Researcher: The nanobody covers a largely helical surface and an adjoining loop on a short-chain dehydrogenase from Pseudomonas.

The target sequence is MGDVIALEGCQVVQPCEPQMDELTHVLLLEVLTSLVQMRDQETDALRHANLASVTSSLGSIISRHEPQEGA

The starting nanobody is EVQLVESGGGLVQAGGSLRLSCAASGSSFRYLLMRWYRQAPGKQRELVASITWSGSTSYVDSVKGRFTISRDNAENTLYLQMNSLKPEDTAVYYCWDLVQGDDFSVYWGQGTQVTVSS

Modelled complex:
């Protein structure tokens, strides 16, 4: 699907997602931190699995939109 | 797996300075968020400073203007420059990392003692 558009592109690839601003990045990292901690403290198997899924999904979203390493 | 090792603690007179370092093992990991915590005798561990992968920083009010957090992403090393130290800063200081590898994990260092004499 997406790769059809990249015909010129065998060459040029635009970033797929815009970068988030620094404040949004900080806030989302704080949420991710809380989710990791909750996951690691959870002893119920169902709740642990749900937390692990949410944590992995949020972490992936953050990685796709994070700002570049600061100068 | 990631291991965190703090160094730079010690005894210093009030008004003095110390620089703490925290070396993280593992070159295939991304260190998304790095923090310093401290725990004084008889008190709960408290957050002191944070720095993100992109370099955004924050500090607890009691250390603003005196402490500076920094990181070297090439060396995976976290620093805390501590100036104008006060006896109230006496604590064990811990580094803390949120790390992306195969999944997302939190790691703690073993801590380094900072003692500020009056």
């Amino acid at each position: 699907m997406g790769d059809v558009i990249a015909l010129e592109g065998c060459q040029v690839v635009q970033p797929c997602e815009p970068q988030m601003d620094e404040l949004t990045h900080v806030l989302l990292l704080e949420v991710l931190t809380s989710l990791v901690q909750m996951r690691d403290q959870e002893t119920d198997a169902l709740r642990h699995a749900n937390l692990a899924s949410v944590t992995s999904s949020l972490g992936s979203i953050i990685s796709r939109h994070e700002p570049q390493e600061g100068a | 797996e990631v291991q965190l090792v703090e160094s730079g603690g010690g005894l210093v007179q009030a008004g003095g300075s110390l620089r703490l370092s925290c070396a993280a093992s593992g070159s295939s990991f991304r260190y998304l968020l790095m923090r310093w915590y401290r725990q004084a005798p008889g008190k709960q561990r408290e957050l002191v400073a944070s720095i993100t992968w992109s370099g955004s920083t924050s500090y607890v009010d009691s250390v603003k203007g005196r402490f500076t957090i920094s990181r070297d992403n090439a060396e995976n090393t976290l620093y805390l420059q501590m100036n104008s130290l006060k006896p109230e800063d006496t604590a064990v200081y811990y580094c803390w990392d949120l790390v992306q590898g195969d999944d997302f994990s939190v790691y703690w260092g073993q801590g380094t003692q900072v003692t500020v004499s009056s």

Modeller: Every structure here is computed, and every effect reflects how a model rates the interface, with nothing measured. Positions run sequentially along each chain, without antibody numbering.

Researcher: What does S105A do in CDR3?

Modeller: It is predicted to be harmless. Serine and alanine both only graze target V36 and R39, so the hydroxyl seems dispensable. The starting design remains the current lead.

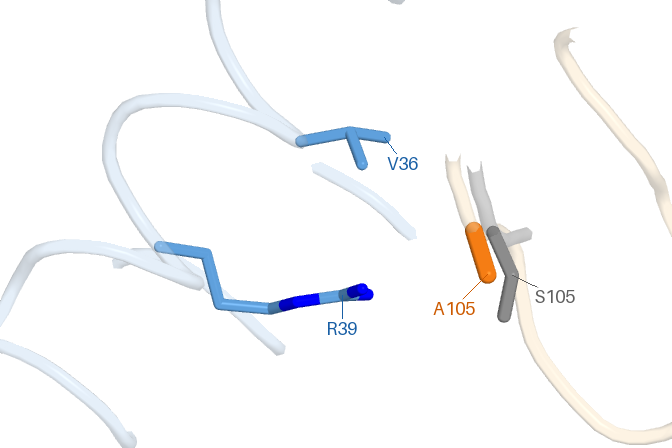
S105A beside target V36 and R39, with the old side chain gray, the new one orange and target residues blue. Throughout, dashed lines are the polar contacts of just the one model drawn; the text counts only contacts that most of the models share.

Researcher: And W96R+L98Y+D103E+F104M, all in CDR3?

Modeller: This mutant is predicted to be severely harmful. Originally, W96 rests on target T33, L98 on target L32, and F104 on target L32, S56 and G59, while D103 forms a salt bridge with target R39. The mutant has no reliable placement, and no single replacement can be blamed.

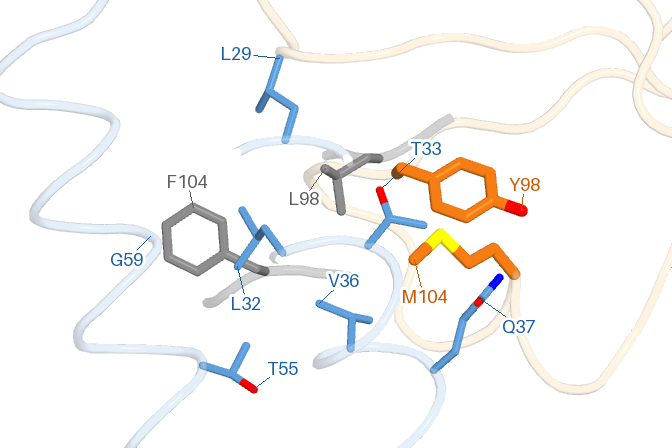
F104M and L98Y overlaid on the earlier pose, near target L32, T33 and V36.

Researcher: What about S56R in CDR2?

Modeller: The prediction is neutral. Serine's hydrogen bond to target E22 gives way to arginine lying against E22 and V26, perhaps an even trade. Despite the opposite charges, no salt bridge appears.

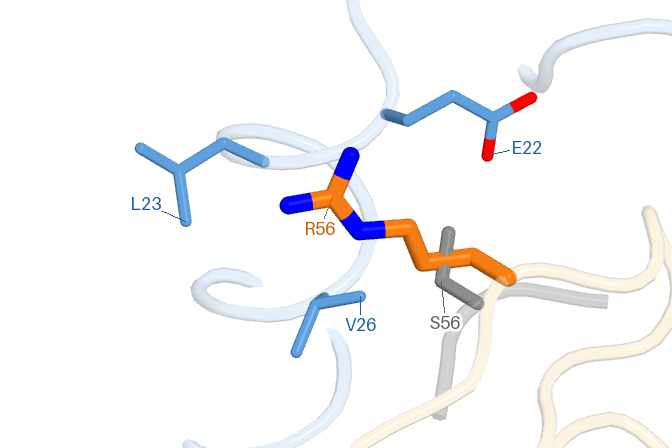
S56R with target E22, L23 and V26.

Researcher: How does L32Y in CDR1 fare?

Modeller: It is predicted to be harmful. Tyrosine keeps leucine's contact with target L29 and adds a hydrogen bond to target S63. However, binder Q100 loses its own bond to S63, and binder F104 leaves target S56. The larger ring may crowd CDR3.

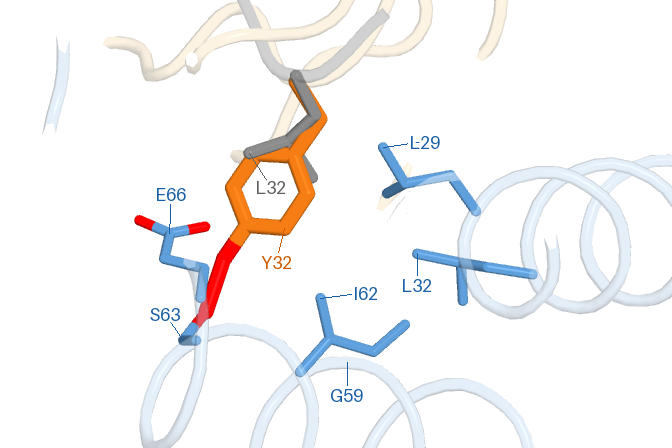
L32Y among target L29, S63 and E66.

Researcher: And Q100L in CDR3?

Modeller: That is also expected to be harmful. Leucine cannot form glutamine's hydrogen bond and only brushes target S63, while binder L32 slips off target L29. Those losses may explain the decline.

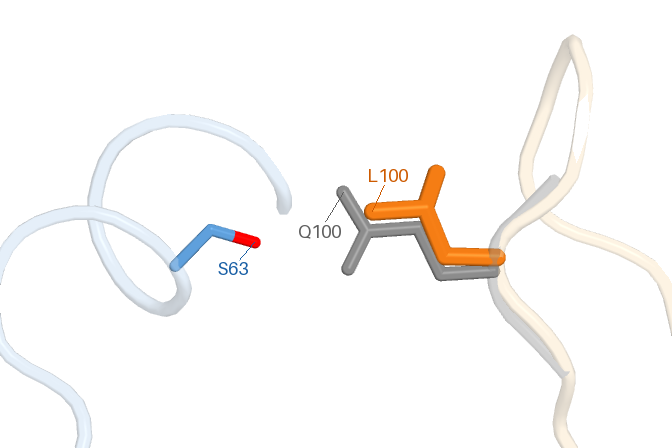
Q100L next to target S63.

Researcher: What happens with L33F in CDR1?

Modeller: It comes out as harmless in the prediction. Phenylalanine keeps the contact with target L29 and reaches E30, but binder L32 loses L29, so gain and loss may cancel.

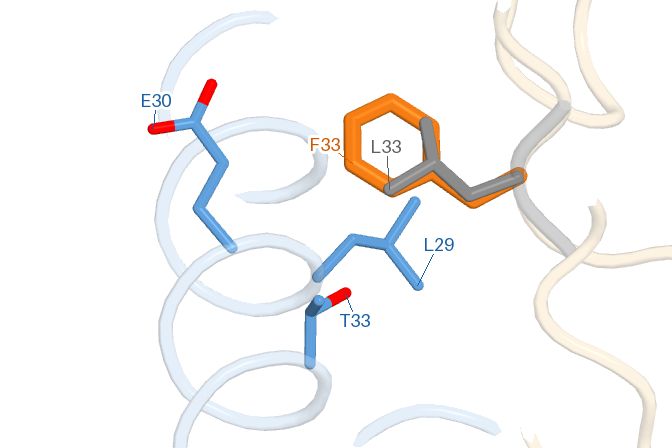
L33F with target L29, E30 and T33.

Researcher: What about L32I+S54M+D103N+F104G, across all three CDRs?

Modeller: The predicted effect is very harmful. The mutant removes the hydroxyl that binder S54 offers target E22, the charge facing target R39 and the ring at binder 104, and reshapes the side chain on target L29. No dependable pose emerges to separate these effects.

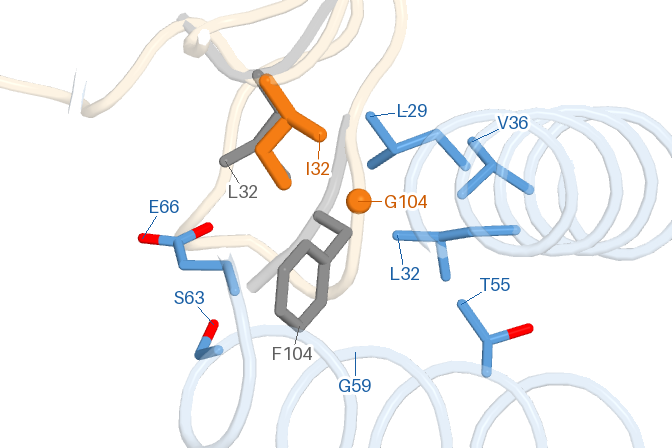
F104G and L32I superimposed on the earlier pose, near target L29, L32 and G59.

Researcher: And V106I in CDR3?

Modeller: It is predicted to be helpful. Valine touches target V36, whereas isoleucine, one carbon larger, reaches Q37 too. It probably covers more of the helix while keeping valine's branched, nonpolar character. This mutant becomes the current lead.

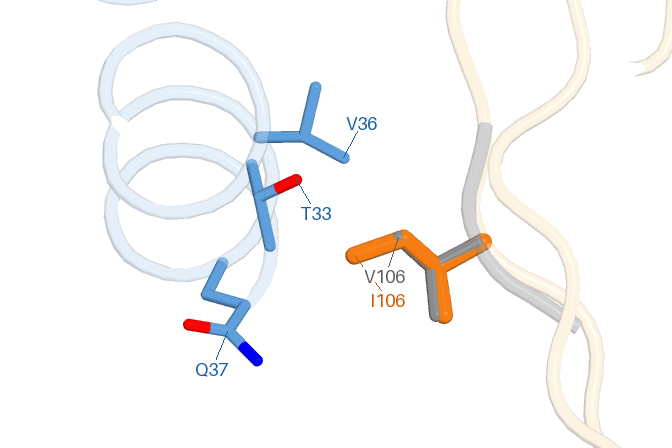
V106I against target T33, V36 and Q37.

Researcher: What does W96N+F104L do?

Modeller: The pair is predicted to be harmful. Asparagine only skims target T33, where tryptophan sat firmly. Leucine keeps target L32 and gains V36, but gives up S56 and G59. New contacts form at target E30 and T33, while binder S54 loses its hydrogen bonds to target E22 and G70. Shrinking both aromatics may shift the whole nanobody.

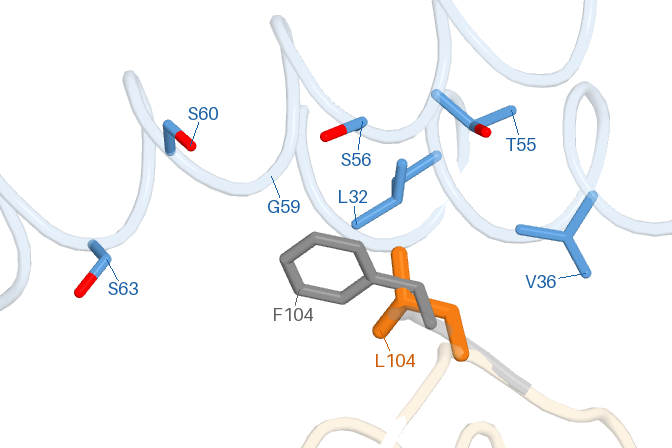
F104L with target L32, V36, S56 and G59.

Researcher: How about Q100F?

Modeller: Against the current lead, it is predicted to be harmful. The hydrogen bond to target S63 disappears, and the ring finds no stable partner. Binder F104 gains target T55, but binder S54 loses its backbone bond to target G70. As with leucine, a nonpolar side chain seems a poor exchange for a bonded glutamine.

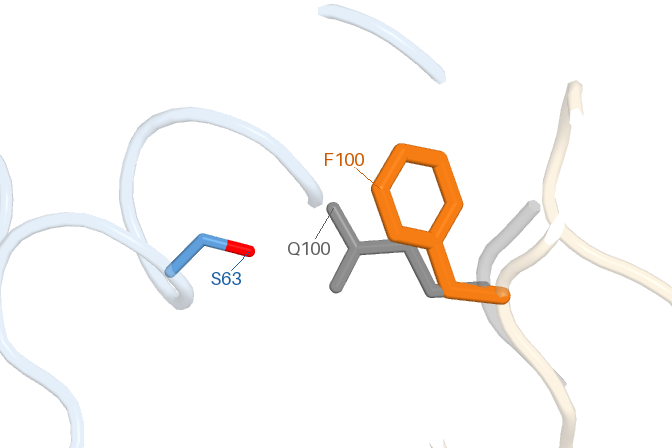
Q100F near target S63.

Researcher: And R30K in CDR1?

Modeller: It is expected to be harmless. Lysine preserves the salt bridge to target E66, so either positive side chain appears to serve. The current lead keeps arginine.

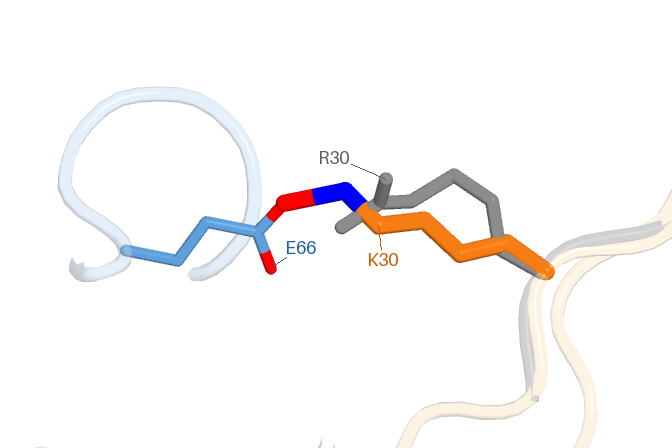
R30K facing target E66.

Researcher: What about R35G+S54A, in CDR1 and CDR2?

Modeller: Together they are predicted to be harmful. Binder R35 only grazes target E30 and T33, and S54 bonds to target E22 and G70, but neither new residue holds a lasting contact. Binder N73, in the framework, lets go of target E69, and binder Q100 of target S63. Fresh contacts around target E30 apparently fail to compensate.

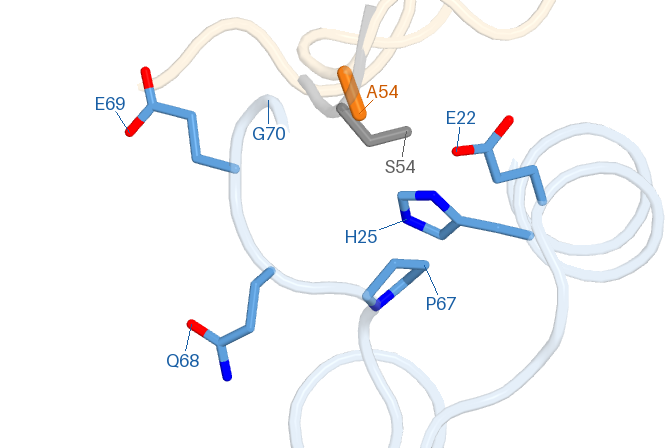
S54A with target E22, P67 and G70.

Researcher: And R30I+S54D+L98V+F104Y?

Modeller: The model predicts this to be strongly harmful, and gives no trustworthy pose. Isoleucine cannot form the salt bridge to target E66, aspartate puts negative charge near target E22, valine shortens the reach toward target L32, and tyrosine enlarges the neighbouring ring. Their individual shares are unknown.

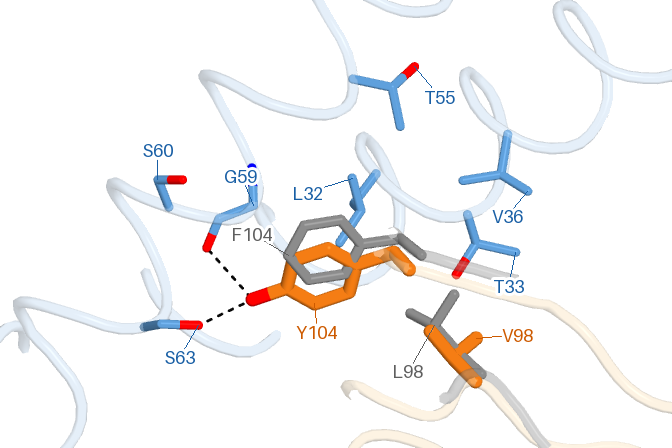
F104Y and L98V laid onto the earlier pose, near target L32, V36 and G59.

Researcher: What does F104L do alone?

Modeller: Even alone, it is predicted to be harmful. The backbone hydrogen bond to target R39 survives, as does contact with target L32, but leucine trades S56 and G59 for V36 and T55. A flat ring probably lies better over the helix where glycine leaves it open.

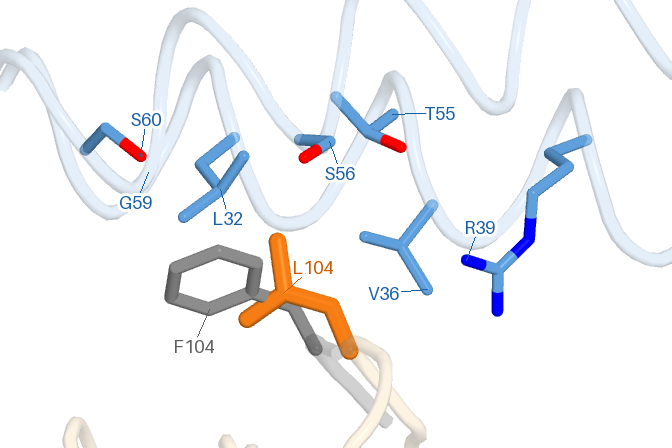
F104L among target L32, V36, T55 and G59.

Researcher: How does R30K+F104Y fare?

Modeller: This mutant is predicted to be helpful, and becomes the current lead. Lysine still pairs with target E66. Tyrosine retains phenylalanine's contacts and adds target T55, although binder Q100 loses its bond to target S63. Since R30K alone is neutral, the gain plausibly comes from tyrosine, though it is not tested singly.

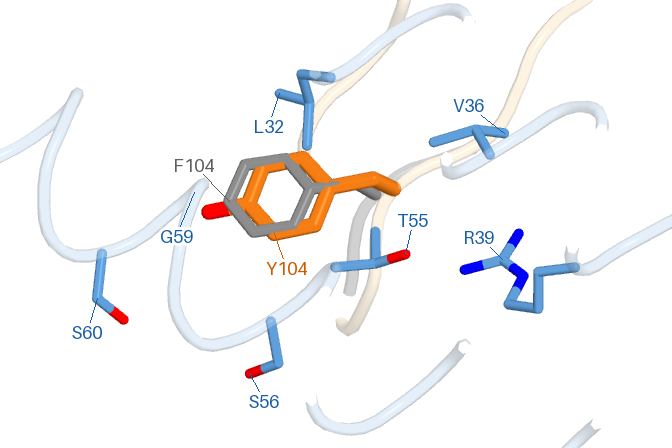
F104Y with target L32, T55, S56 and G59.

Researcher: And F29V+W53S+S54A+Q100F?

Modeller: The combination is predicted to be helpful and takes over as the current lead. Binder 29 and 100 have no persistent target contact before or after. Serine at 53 only brushes target E69, where tryptophan rested. Alanine at 54 keeps target P67 but drops the bonds to E22 and G70. Binder L32 and N73 also lose packing contacts.

The contacts do not explain this gain, and no one replacement can take credit. Q100F may cost less here because the bond to target S63 is already gone.

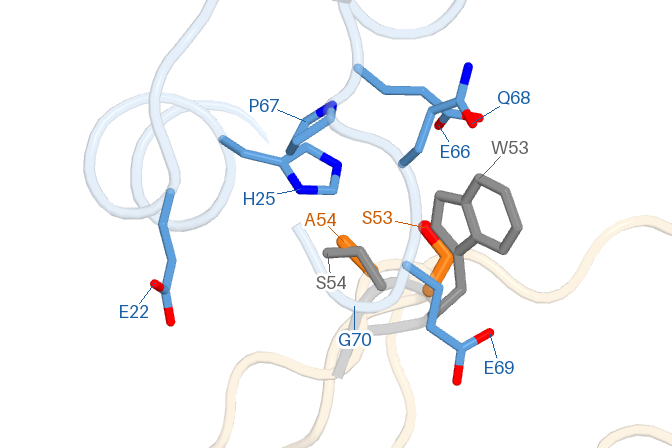
S54A and W53S near target E22, P67 and E69.

Researcher: Which design is best overall?

Modeller: That last mutant, carrying F29V+R30K+W53S+S54A+Q100F+F104Y+V106I. Its predicted interface is confident and far better than the starting one.

Its sequence is EVQLVESGGGLVQAGGSLRLSCAASGSSVKYLLMRWYRQAPGKQRELVASITSAGSTSYVDSVKGRFTISRDNAENTLYLQMNSLKPEDTAVYYCWDLVFGDDYSIYWGQGTQVTVSS

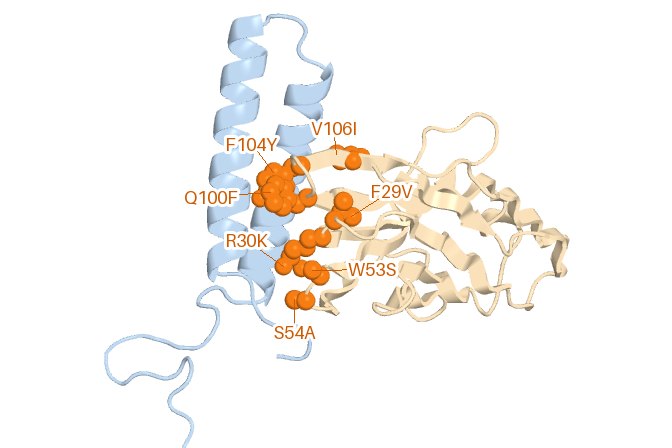
The final complex, with the target pale blue, the binder pale orange and side chains that differ from the start as orange spheres.

Researcher: So what does this target want from a binder?

Modeller: The predictions favor large, mostly nonpolar CDR3 side chains across its helices. Binder 104 suits an aromatic ring over target L32, T55 and G59. In the final design, tyrosine there also hydrogen-bonds to the backbone of G59, while its own backbone holds target R39. Isoleucine at 106 covers target V36 and Q37. Binder W96 and L98 sit on target T33 and L32, though neither is tested alone.

Around that core, the predicted interface uses a positive residue at binder 30 for target E66, and hydrogen bonds from binder S56 and N73 to target E22 and E69. Binder T52 and A54 rest on target L29 and P67.

The predictions argue against leucine at binder 104, tyrosine at binder 32, and a nonpolar replacement for Q100 while it still bonds to target S63. They also disfavor changing several of the contacting residues at 96, 98, 103 and 104 at once.